# Changing a minibinder against the DNA polymerase V autoproteolytic subunit

The target is the autoproteolytic subunit of translesion error-prone DNA polymerase V from Comamonas.

Target sequence: MNPELHTTCHMLDISIGSLDLKRLPTSVQGGFPSPAEDFLFTPVNLATRIAPRPVSTFVMRVRGDSMKDAGILDGCLISVDRSVHPKHGDIVVAAIDGEFTVKQLSIREGKYALKPANDNYPTFELKEGQVLEIWGVVMASVTELHRP

Starting minibinder sequence: SNEELKDAEFVMALPIETPQNMGEPLPDEVLLIYRDKKGRLWVQEVEFEDVKEVNPEGYEMMLRRALQ

A model of the two together, with the target as the first chain:
């Protein structure tokens, strides 16, 4: 069988200066290191950022733009980790009555809501009788900018 | 090109989930992630029926996940 007939392979077009992936010291004020010295540290392993725990991680293709202000664009891939305990403010993959969505989780006084990251969409508050399932916490999104 | 993948190090395999197959033990498609000698990441989307031929290690990872 010729697997090239059923697959495409793309190099991830990552717009990095290695600068964007290194943590800058936030508490160091005396004896400033130069910005160039901060950026000579070990580069971040992007695969580990996408899936720090691969055995509990799955990927989904996103449809729609309700999370665009969180950097989750229509057509992007997201990595989702089932092992992370969801907290207020996390972006989650959730199902309400069997329909899947990607939203920011809001937990206030024991009440659950799913918030978009787009002003054109309403917050969804969980209603009596509805079942909310959280399938995992979104760890990263990847948007392919250059296609072969 | 596929030639760059021949020299690349396999990093991980991740299942690609859709609403239709969510919760199933095996995915319809798998994302294979490789790193070449220059440190660049390559991704390959492969239908599950082809994964064993394309990347036997990735196939075994999917089977082990299904047993958990």
């Amino acid at each position: 069988m010729n697997p090239e007939l059923h697959t495409t392979c793309h190099m991830l077009d990552i717009s990095i200066g290695s600068l964007d992936l290194k943590r800058l010291p936030t508490s160091v004020q005396g004896g400033f290191p130069s910005p160039a010295e901060d950026f000579l540290f070990t580069p971040v392993n992007l695969a580990t950022r996408i899936a720090p725990r691969p055995v509990s991680t799955f990927v989904m293709r996103v449809r729609g733009d309700s999370m665009k202000d969180a950097g989750i664009l229509d057509g992007c891939l997201i990595s989702v980790d089932r092992s992370v305990h969801p907290k207020h403010g996390d972006i989650v993959v959730a199902a309400i009555d069997g329909e899947f969505t990607v939203k920011q989780l809001s937990i206030r006084e024991g009440k659950y809501a799913l918030k978009p990251a787009n002003d054109n969409y309403p917050t969804f508050e969980l209603k009596e009788g509805q079942v909310l399932e959280i399938w995992g916490v979104v760890m990263a999104s990847v948007t392919e900018l250059h296609r072969p | 090109s596929n030639e760059e993948l021949k020299d690349a190090e396999f990093v991980m395999a991740l299942p690609i989930e859709t609403p239709q197959n969510m919760g199933e033990p095996l995915p319809d498609e798998v994302l294979l992630i490789y790193r070449d000698k220059k440190g660049r990441l390559w991704v390959q989307e492969v239908e599950f029926e082809d994964v064993k031929e394309v990347n036997p290690e990735g196939y075994e990872m999917m089977l082990r996940r299904a047993l958990q």

All structures and binding effects described here come from computational prediction, and none from measurement.

## Design 1: G23P

Against the target, the G23P variant is predicted to perform far worse than the incumbent, the best design so far, which here is the starting sequence. Binder G23 lies in a loop and grazes target W135, while its neighbour M22 rests against target F58, M60, F100 and W135. With proline, the model cannot place the binder reliably. Proline restricts the backbone far more than glycine does, which may strain this loop.

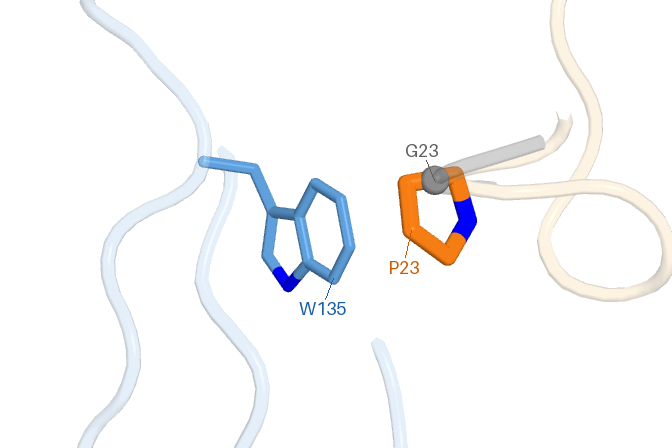
G23P beside target W135, with the old side chain in gray, the new one in orange and target residues in blue. Throughout, dashed lines are the polar contacts of just the one model drawn; the text counts only contacts that most of the models share.

## Design 2: R65Y

Predicted engagement of the target stays about the same with R65Y. In the binder's third helix, R65 hydrogen-bonds to the backbone of target P54, V55 and T57. Tyrosine gives up those bonds, lies against target S56, T57, F58 and R82, and hydrogen-bonds to R82. Binder I16 and Q68 also settle against target V59 and V55, respectively. Gains and losses seem to cancel, and the incumbent stands.

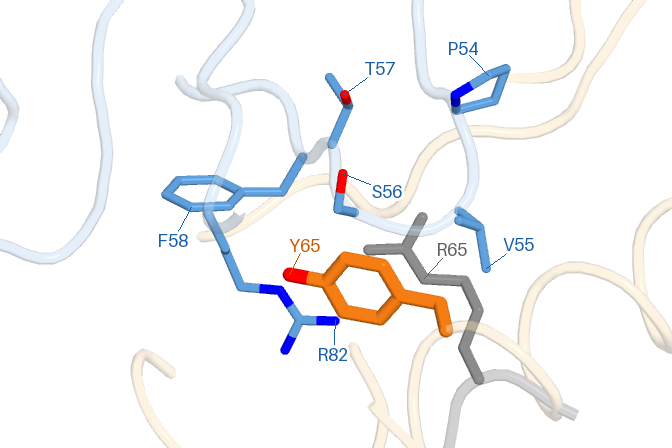
R65Y with target P54, V55, S56, T57, F58 and R82.

## Design 3: E17L

For E17L, predicted affinity is similar to the incumbent's, and the change is not kept. Binder loop residue E17 contacts target F58, shares a backbone hydrogen bond with V59 and forms a salt bridge with R82. Leucine preserves everything but the salt bridge, suggesting that this charge pair contributes little.

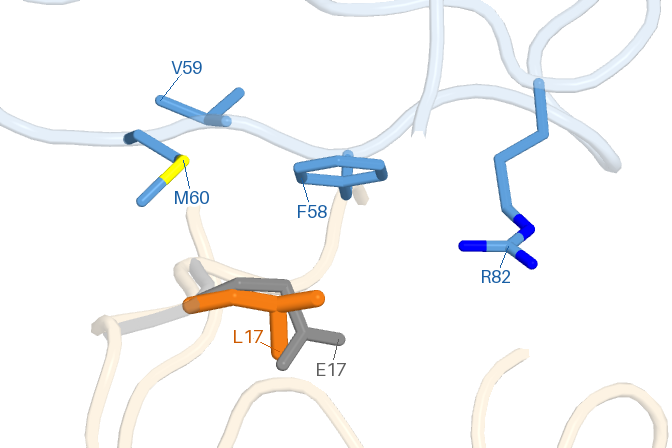
E17L with target F58, V59, M60 and R82.

## Design 4: L14I

L14I brings a predicted loss in affinity. From the binder's first strand, L14 reaches target A51, P54, T57 and V59. Isoleucine retains T57 and V59 and adds F58, but no longer reaches A51 or P54. The side chains are equally large and similarly hydrophobic, so shape probably matters: isoleucine branches closer to the backbone.

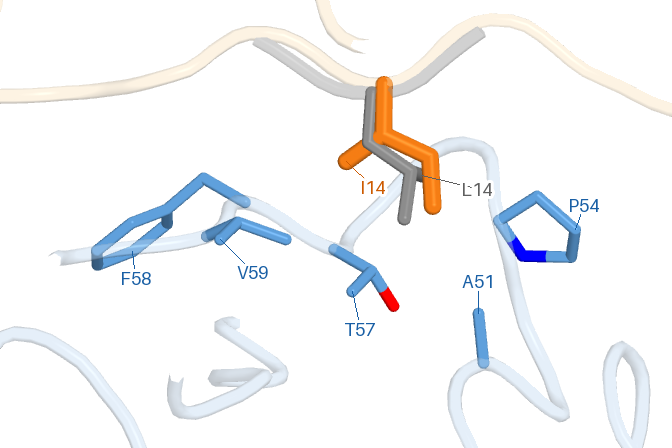
L14I with target A51, P54, T57, F58 and V59.

## Design 5: P15Y

P15Y in the binder is expected to weaken binding greatly. P15, in the first strand, sits against target F58 and makes a backbone hydrogen bond with V59. The tyrosine variant has no dependable docking arrangement. A much larger side chain, together with the loss of proline's rigidity, may disturb the pairing of the two backbones.

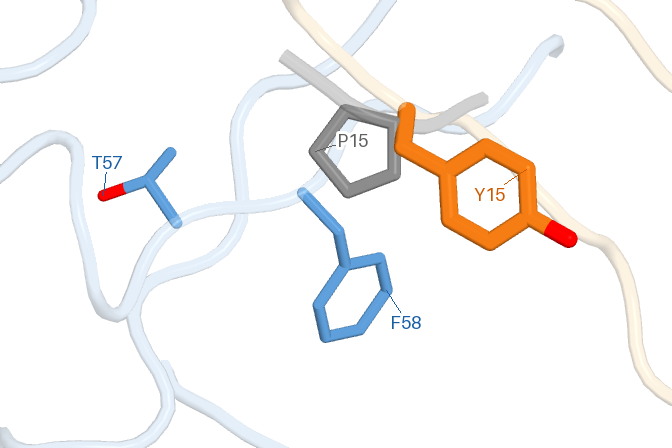
P15Y laid onto the incumbent's pose, with target T57 and F58.

## Design 6: G23P + M62I

With G23P + M62I introduced, the binder's predicted affinity falls. Proline at loop position 23 skims target W135 as glycine did, and neither methionine nor isoleucine at position 62, in the third helix, touches the target consistently. Binder L41 loses its packing against target L12. The setback is smaller than with G23P alone, so M62I may compensate indirectly, but the incumbent remains ahead.

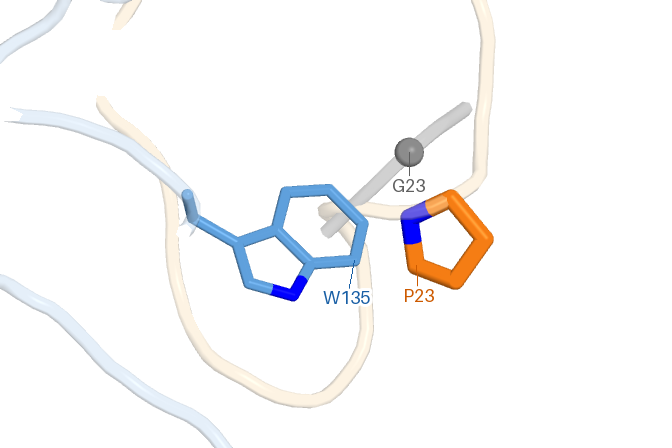
G23P, from the G23P + M62I design, beside target W135.

## Design 7: L5R

The L5R variant is predicted to perform on par with the incumbent and is not adopted. In the binder's first helix, leucine and arginine both lean on target C9. The hydrocarbon portion of arginine can plausibly stand in for leucine, and its charge finds no evident partner.

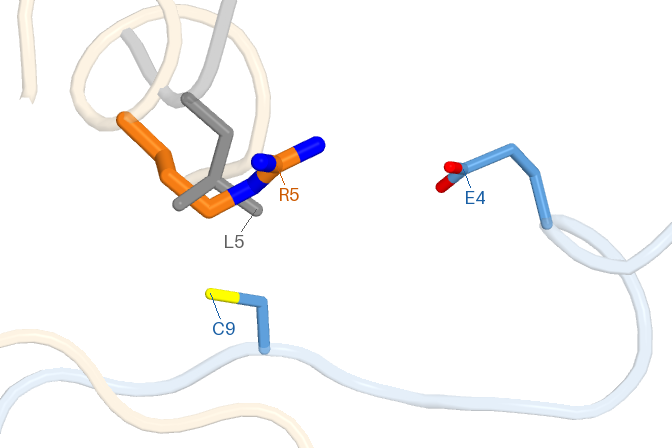
L5R with target E4 and C9.

## Design 8: I16W + W42Y

Modelled engagement of the target wanes sharply with I16W + W42Y. Binder I16, in the first strand, brushes target V59, while W42, in the third, lies across target C9, H10 and M11. The variant cannot be positioned with confidence. Tryptophan might crowd the strand pairing at V59, but the effects of the two changes cannot be separated.

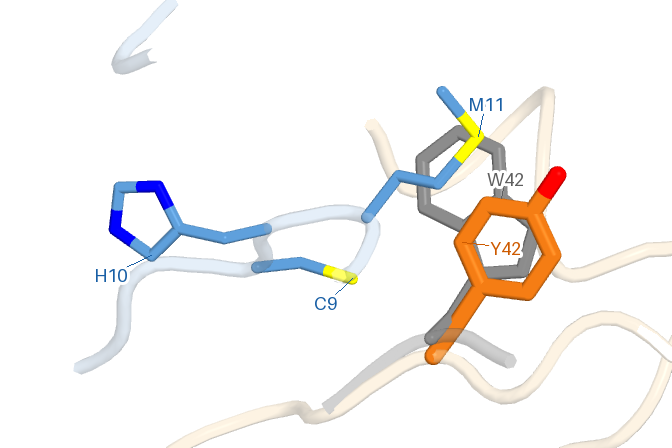
W42Y laid onto the incumbent's pose, with target C9, H10 and M11.

## Design 9: E45S

For E45S, predicted affinity is lower than the incumbent's. In the binder's third strand, E45 forms a salt bridge with target R61 but also sits near the like-charged E144. Serine removes both interactions and only grazes target T7. The binder shifts, and its V43 stops packing against target H10. Losing the bridge may cost more than relieving the repulsion gains.

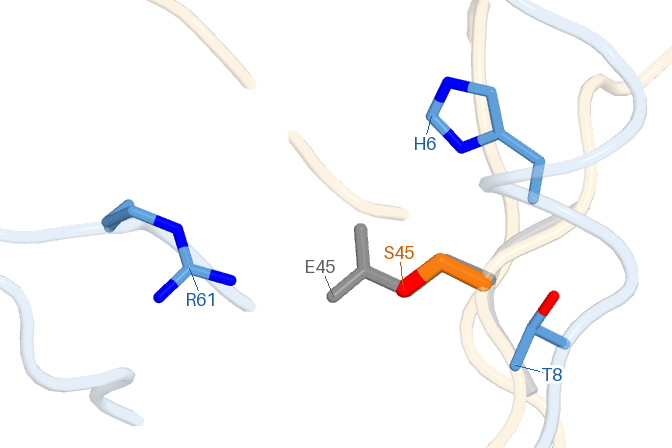
E45S with target H6, T8 and R61.

## Design 10: R35M + V46P

R35M + V46P brings a large predicted loss in affinity. Binder R35, in the second strand, has marginal contact with target N45, and V46, in the third, rests on target T7. No trustworthy complex emerges for the variant. Proline lacks an amide hydrogen and often disrupts strands, which makes V46P a suspect, though neither change is tested alone.

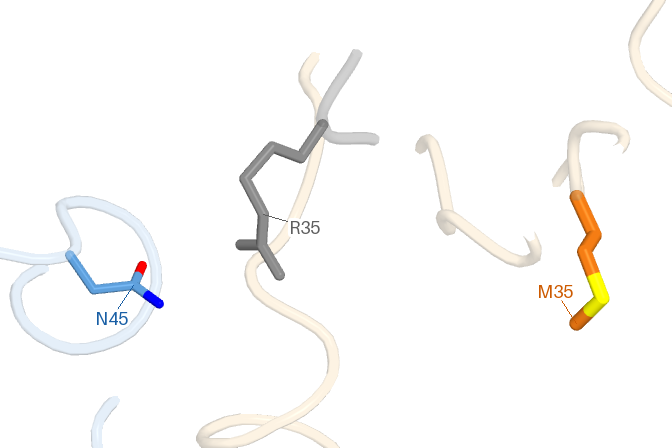
R35M laid onto the incumbent's pose, beside target N45.

## Design 11: L14H

L14H in the binder is predicted to weaken binding severely. Leucine occupies the largely nonpolar patch formed by target A51, P54, T57 and V59, whereas histidine leaves the binder's placement uncertain. A flat, polar ring probably suits this patch poorly. Together with L14I, the result suggests that both hydrophobicity and shape count here.

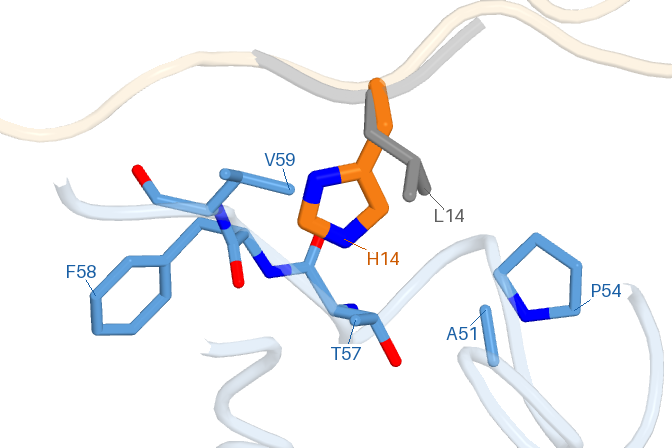
L14H laid onto the incumbent's pose, with target A51, P54, T57, F58 and V59.

## Design 12: M62I + R65Y

With M62I + R65Y introduced into the third helix, predicted affinity rises, and this design becomes the incumbent. Binder Y65 trades arginine's backbone hydrogen bonds for bonds to target R82 and spreads across V55, S56, T57, F58 and R82. Binder I16 closes on target V59, while W42 leaves target C9 and E45 no longer crowds target E144.

R65Y alone is neutral, so the gain requires M62I, although position 62 still makes no lasting target contact. Isoleucine may help seat the helix so that Y65 also reaches V55. Both changes are carried forward.

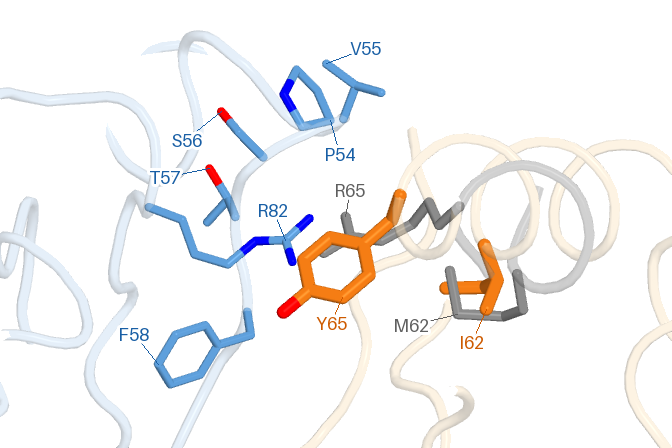
M62I + R65Y with target P54, V55, S56, T57, F58 and R82.

## Design 13: V11L + E17D

Against the target, V11L + E17D is predicted to perform far worse than the incumbent. Binder V11, in the first strand, lightly touches target A47, and E17 holds its F58 contact and backbone bond to V59. The variant yields no reliable binding geometry. Leucine may crowd position 11, or the shorter aspartate may cover F58 poorly, but the contacts do not settle the cause.

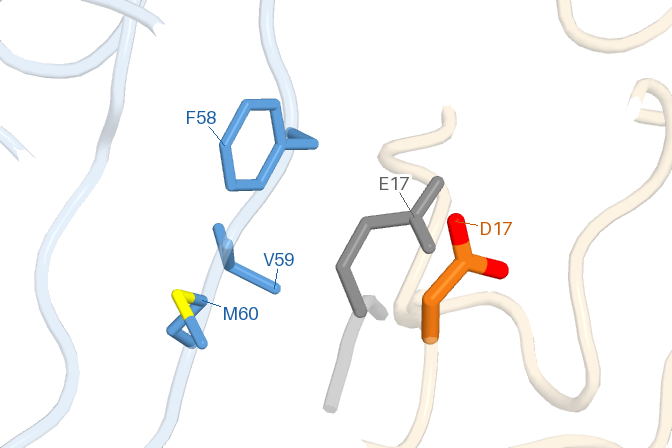
E17D laid onto the incumbent's pose, with target F58, V59 and M60.

## Design 14: V43L + E53Y

Predicted engagement drops steeply with V43L + E53Y. Binder V43, in the third strand, pairs its backbone with target H10 and nestles against H10 and L12. E53, in the second helix, has no regular target partner. The model finds no convincing fit for the variant. Leucine favors strands less than valine does, but E53Y could also be responsible.

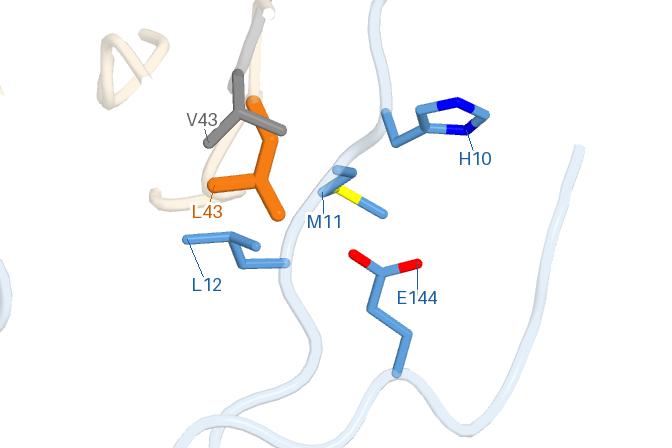
V43L laid onto the incumbent's pose, with target H10, M11, L12 and E144.

## Design 15: G23E + W42F

For G23E + W42F, predicted affinity is much lower than the incumbent's. Binder G23 makes glancing contact with target W135, and W42 now rests only on target M11. The variant's position on the target is unresolved. As with proline, replacing glycine may hinder the loop, although W42F prevents a firm attribution.

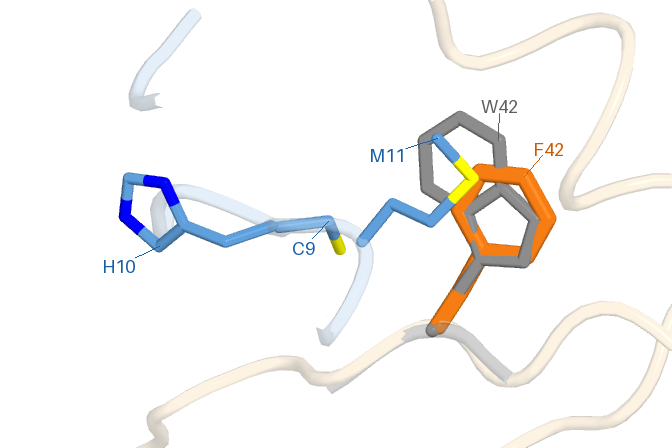
W42F laid onto the incumbent's pose, with target C9, H10 and M11.

## Design 16: I16V

I16V brings a predicted loss in affinity. Both side chains meet target V59 from the binder's first strand, and binder W42 regains contact with target H10, so no lost partner explains the decline. Valine is one methyl group shorter and may fill the space less snugly.

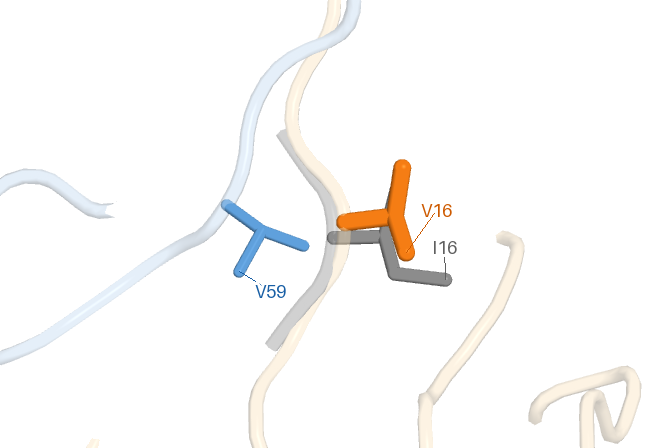
I16V beside target V59.

## Design 17: V46Y + M61L

V46Y + M61L in the binder is expected to weaken binding. Tyrosine at position 46 loses valine's faint contact with target T7. In the third helix, binder M61 lies against target P54, whereas leucine merely brushes V55. Methionine's longer reach may matter, but either change could account for the decline.

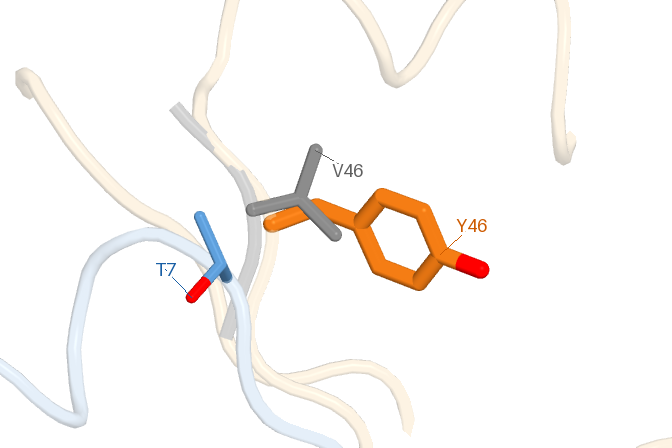
V46Y beside target T7.

## Design 18: P15R + M61F

With P15R + M61F introduced, predicted affinity falls steeply. The changes replace binder P15, which meets target F58 and V59, and binder M61, which meets target P54. The variant cannot be docked with any certainty. The earlier P15Y result makes the loss of proline a plausible cause, though phenylalanine may contribute.

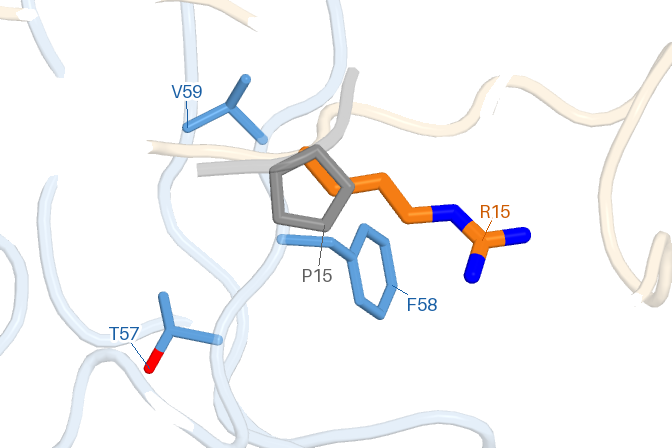
P15R laid onto the incumbent's pose, with target T57, F58 and V59.

## Design 19: W42E

Against the target, the W42E variant is predicted to outperform the incumbent, and it takes over. In the binder's third strand, tryptophan rests on target M11, whereas glutamate has no persistent target contact. The pose shifts, and binder L41 parts from target L46. These losses do not explain the gain. Removing an aromatic ring, which W42Y and W42F both retain, may let the binder settle differently, but those variants carry second changes and offer no clean comparison.

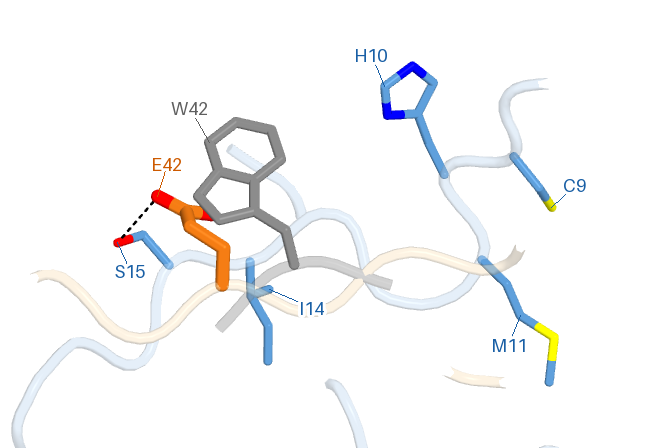
W42E with target C9, H10, M11, I14 and S15.

## The resulting binder

The best design carries W42E + M62I + R65Y. Its interface is modelled with confidence, and it is predicted to bind far better than the starting design.

Final sequence: SNEELKDAEFVMALPIETPQNMGEPLPDEVLLIYRDKKGRLEVQEVEFEDVKEVNPEGYEMILRYALQ

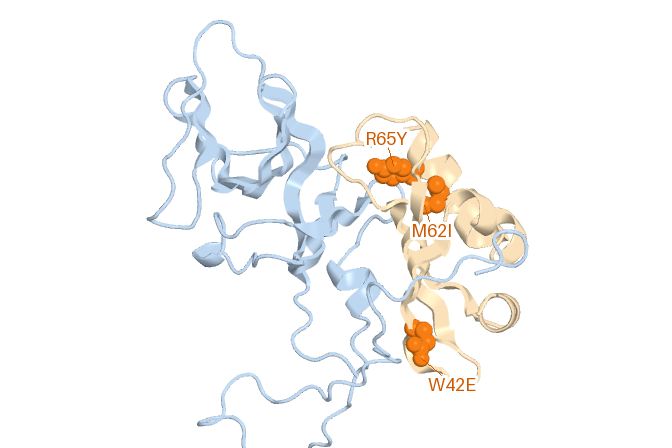
The final complex, with the target in pale blue, the binder in pale orange and the side chains that differ from the start as orange spheres.

## What the predictions favor for this target

The predictions favor a binder whose first strand and following loop run along target F58 and V59, with backbone hydrogen bonds from binder positions 15 and 17 to V59. This stretch prefers leucine at 14, proline at 15 and isoleucine at 16. Position 17 accepts leucine in the starting design and does not appear to need a salt bridge.

Nonpolar binder side chains surround this core. M12 covers target A47, A51 and P54, M22 covers F58, M60, F100 and W135, and L31 and I33 meet V59 and A47, respectively. None is varied here, so their importance is inferred from contacts alone.

In the binder's third helix, M61 meets target P54 and Q68, just beyond it, meets V55. Tyrosine at 65, spanning target V55 to F58 and hydrogen-bonding to R82, is favored when accompanied by isoleucine at 62. At binder position 42, glutamate is favored over tryptophan, and the final interface no longer features the third strand's contacts with the target's N-terminal segment.

The predictions argue against isoleucine or histidine at binder position 14, a large replacement for P15, valine at 16 and proline in place of G23. Serine at 45 is also disfavored, at least in the starting pose.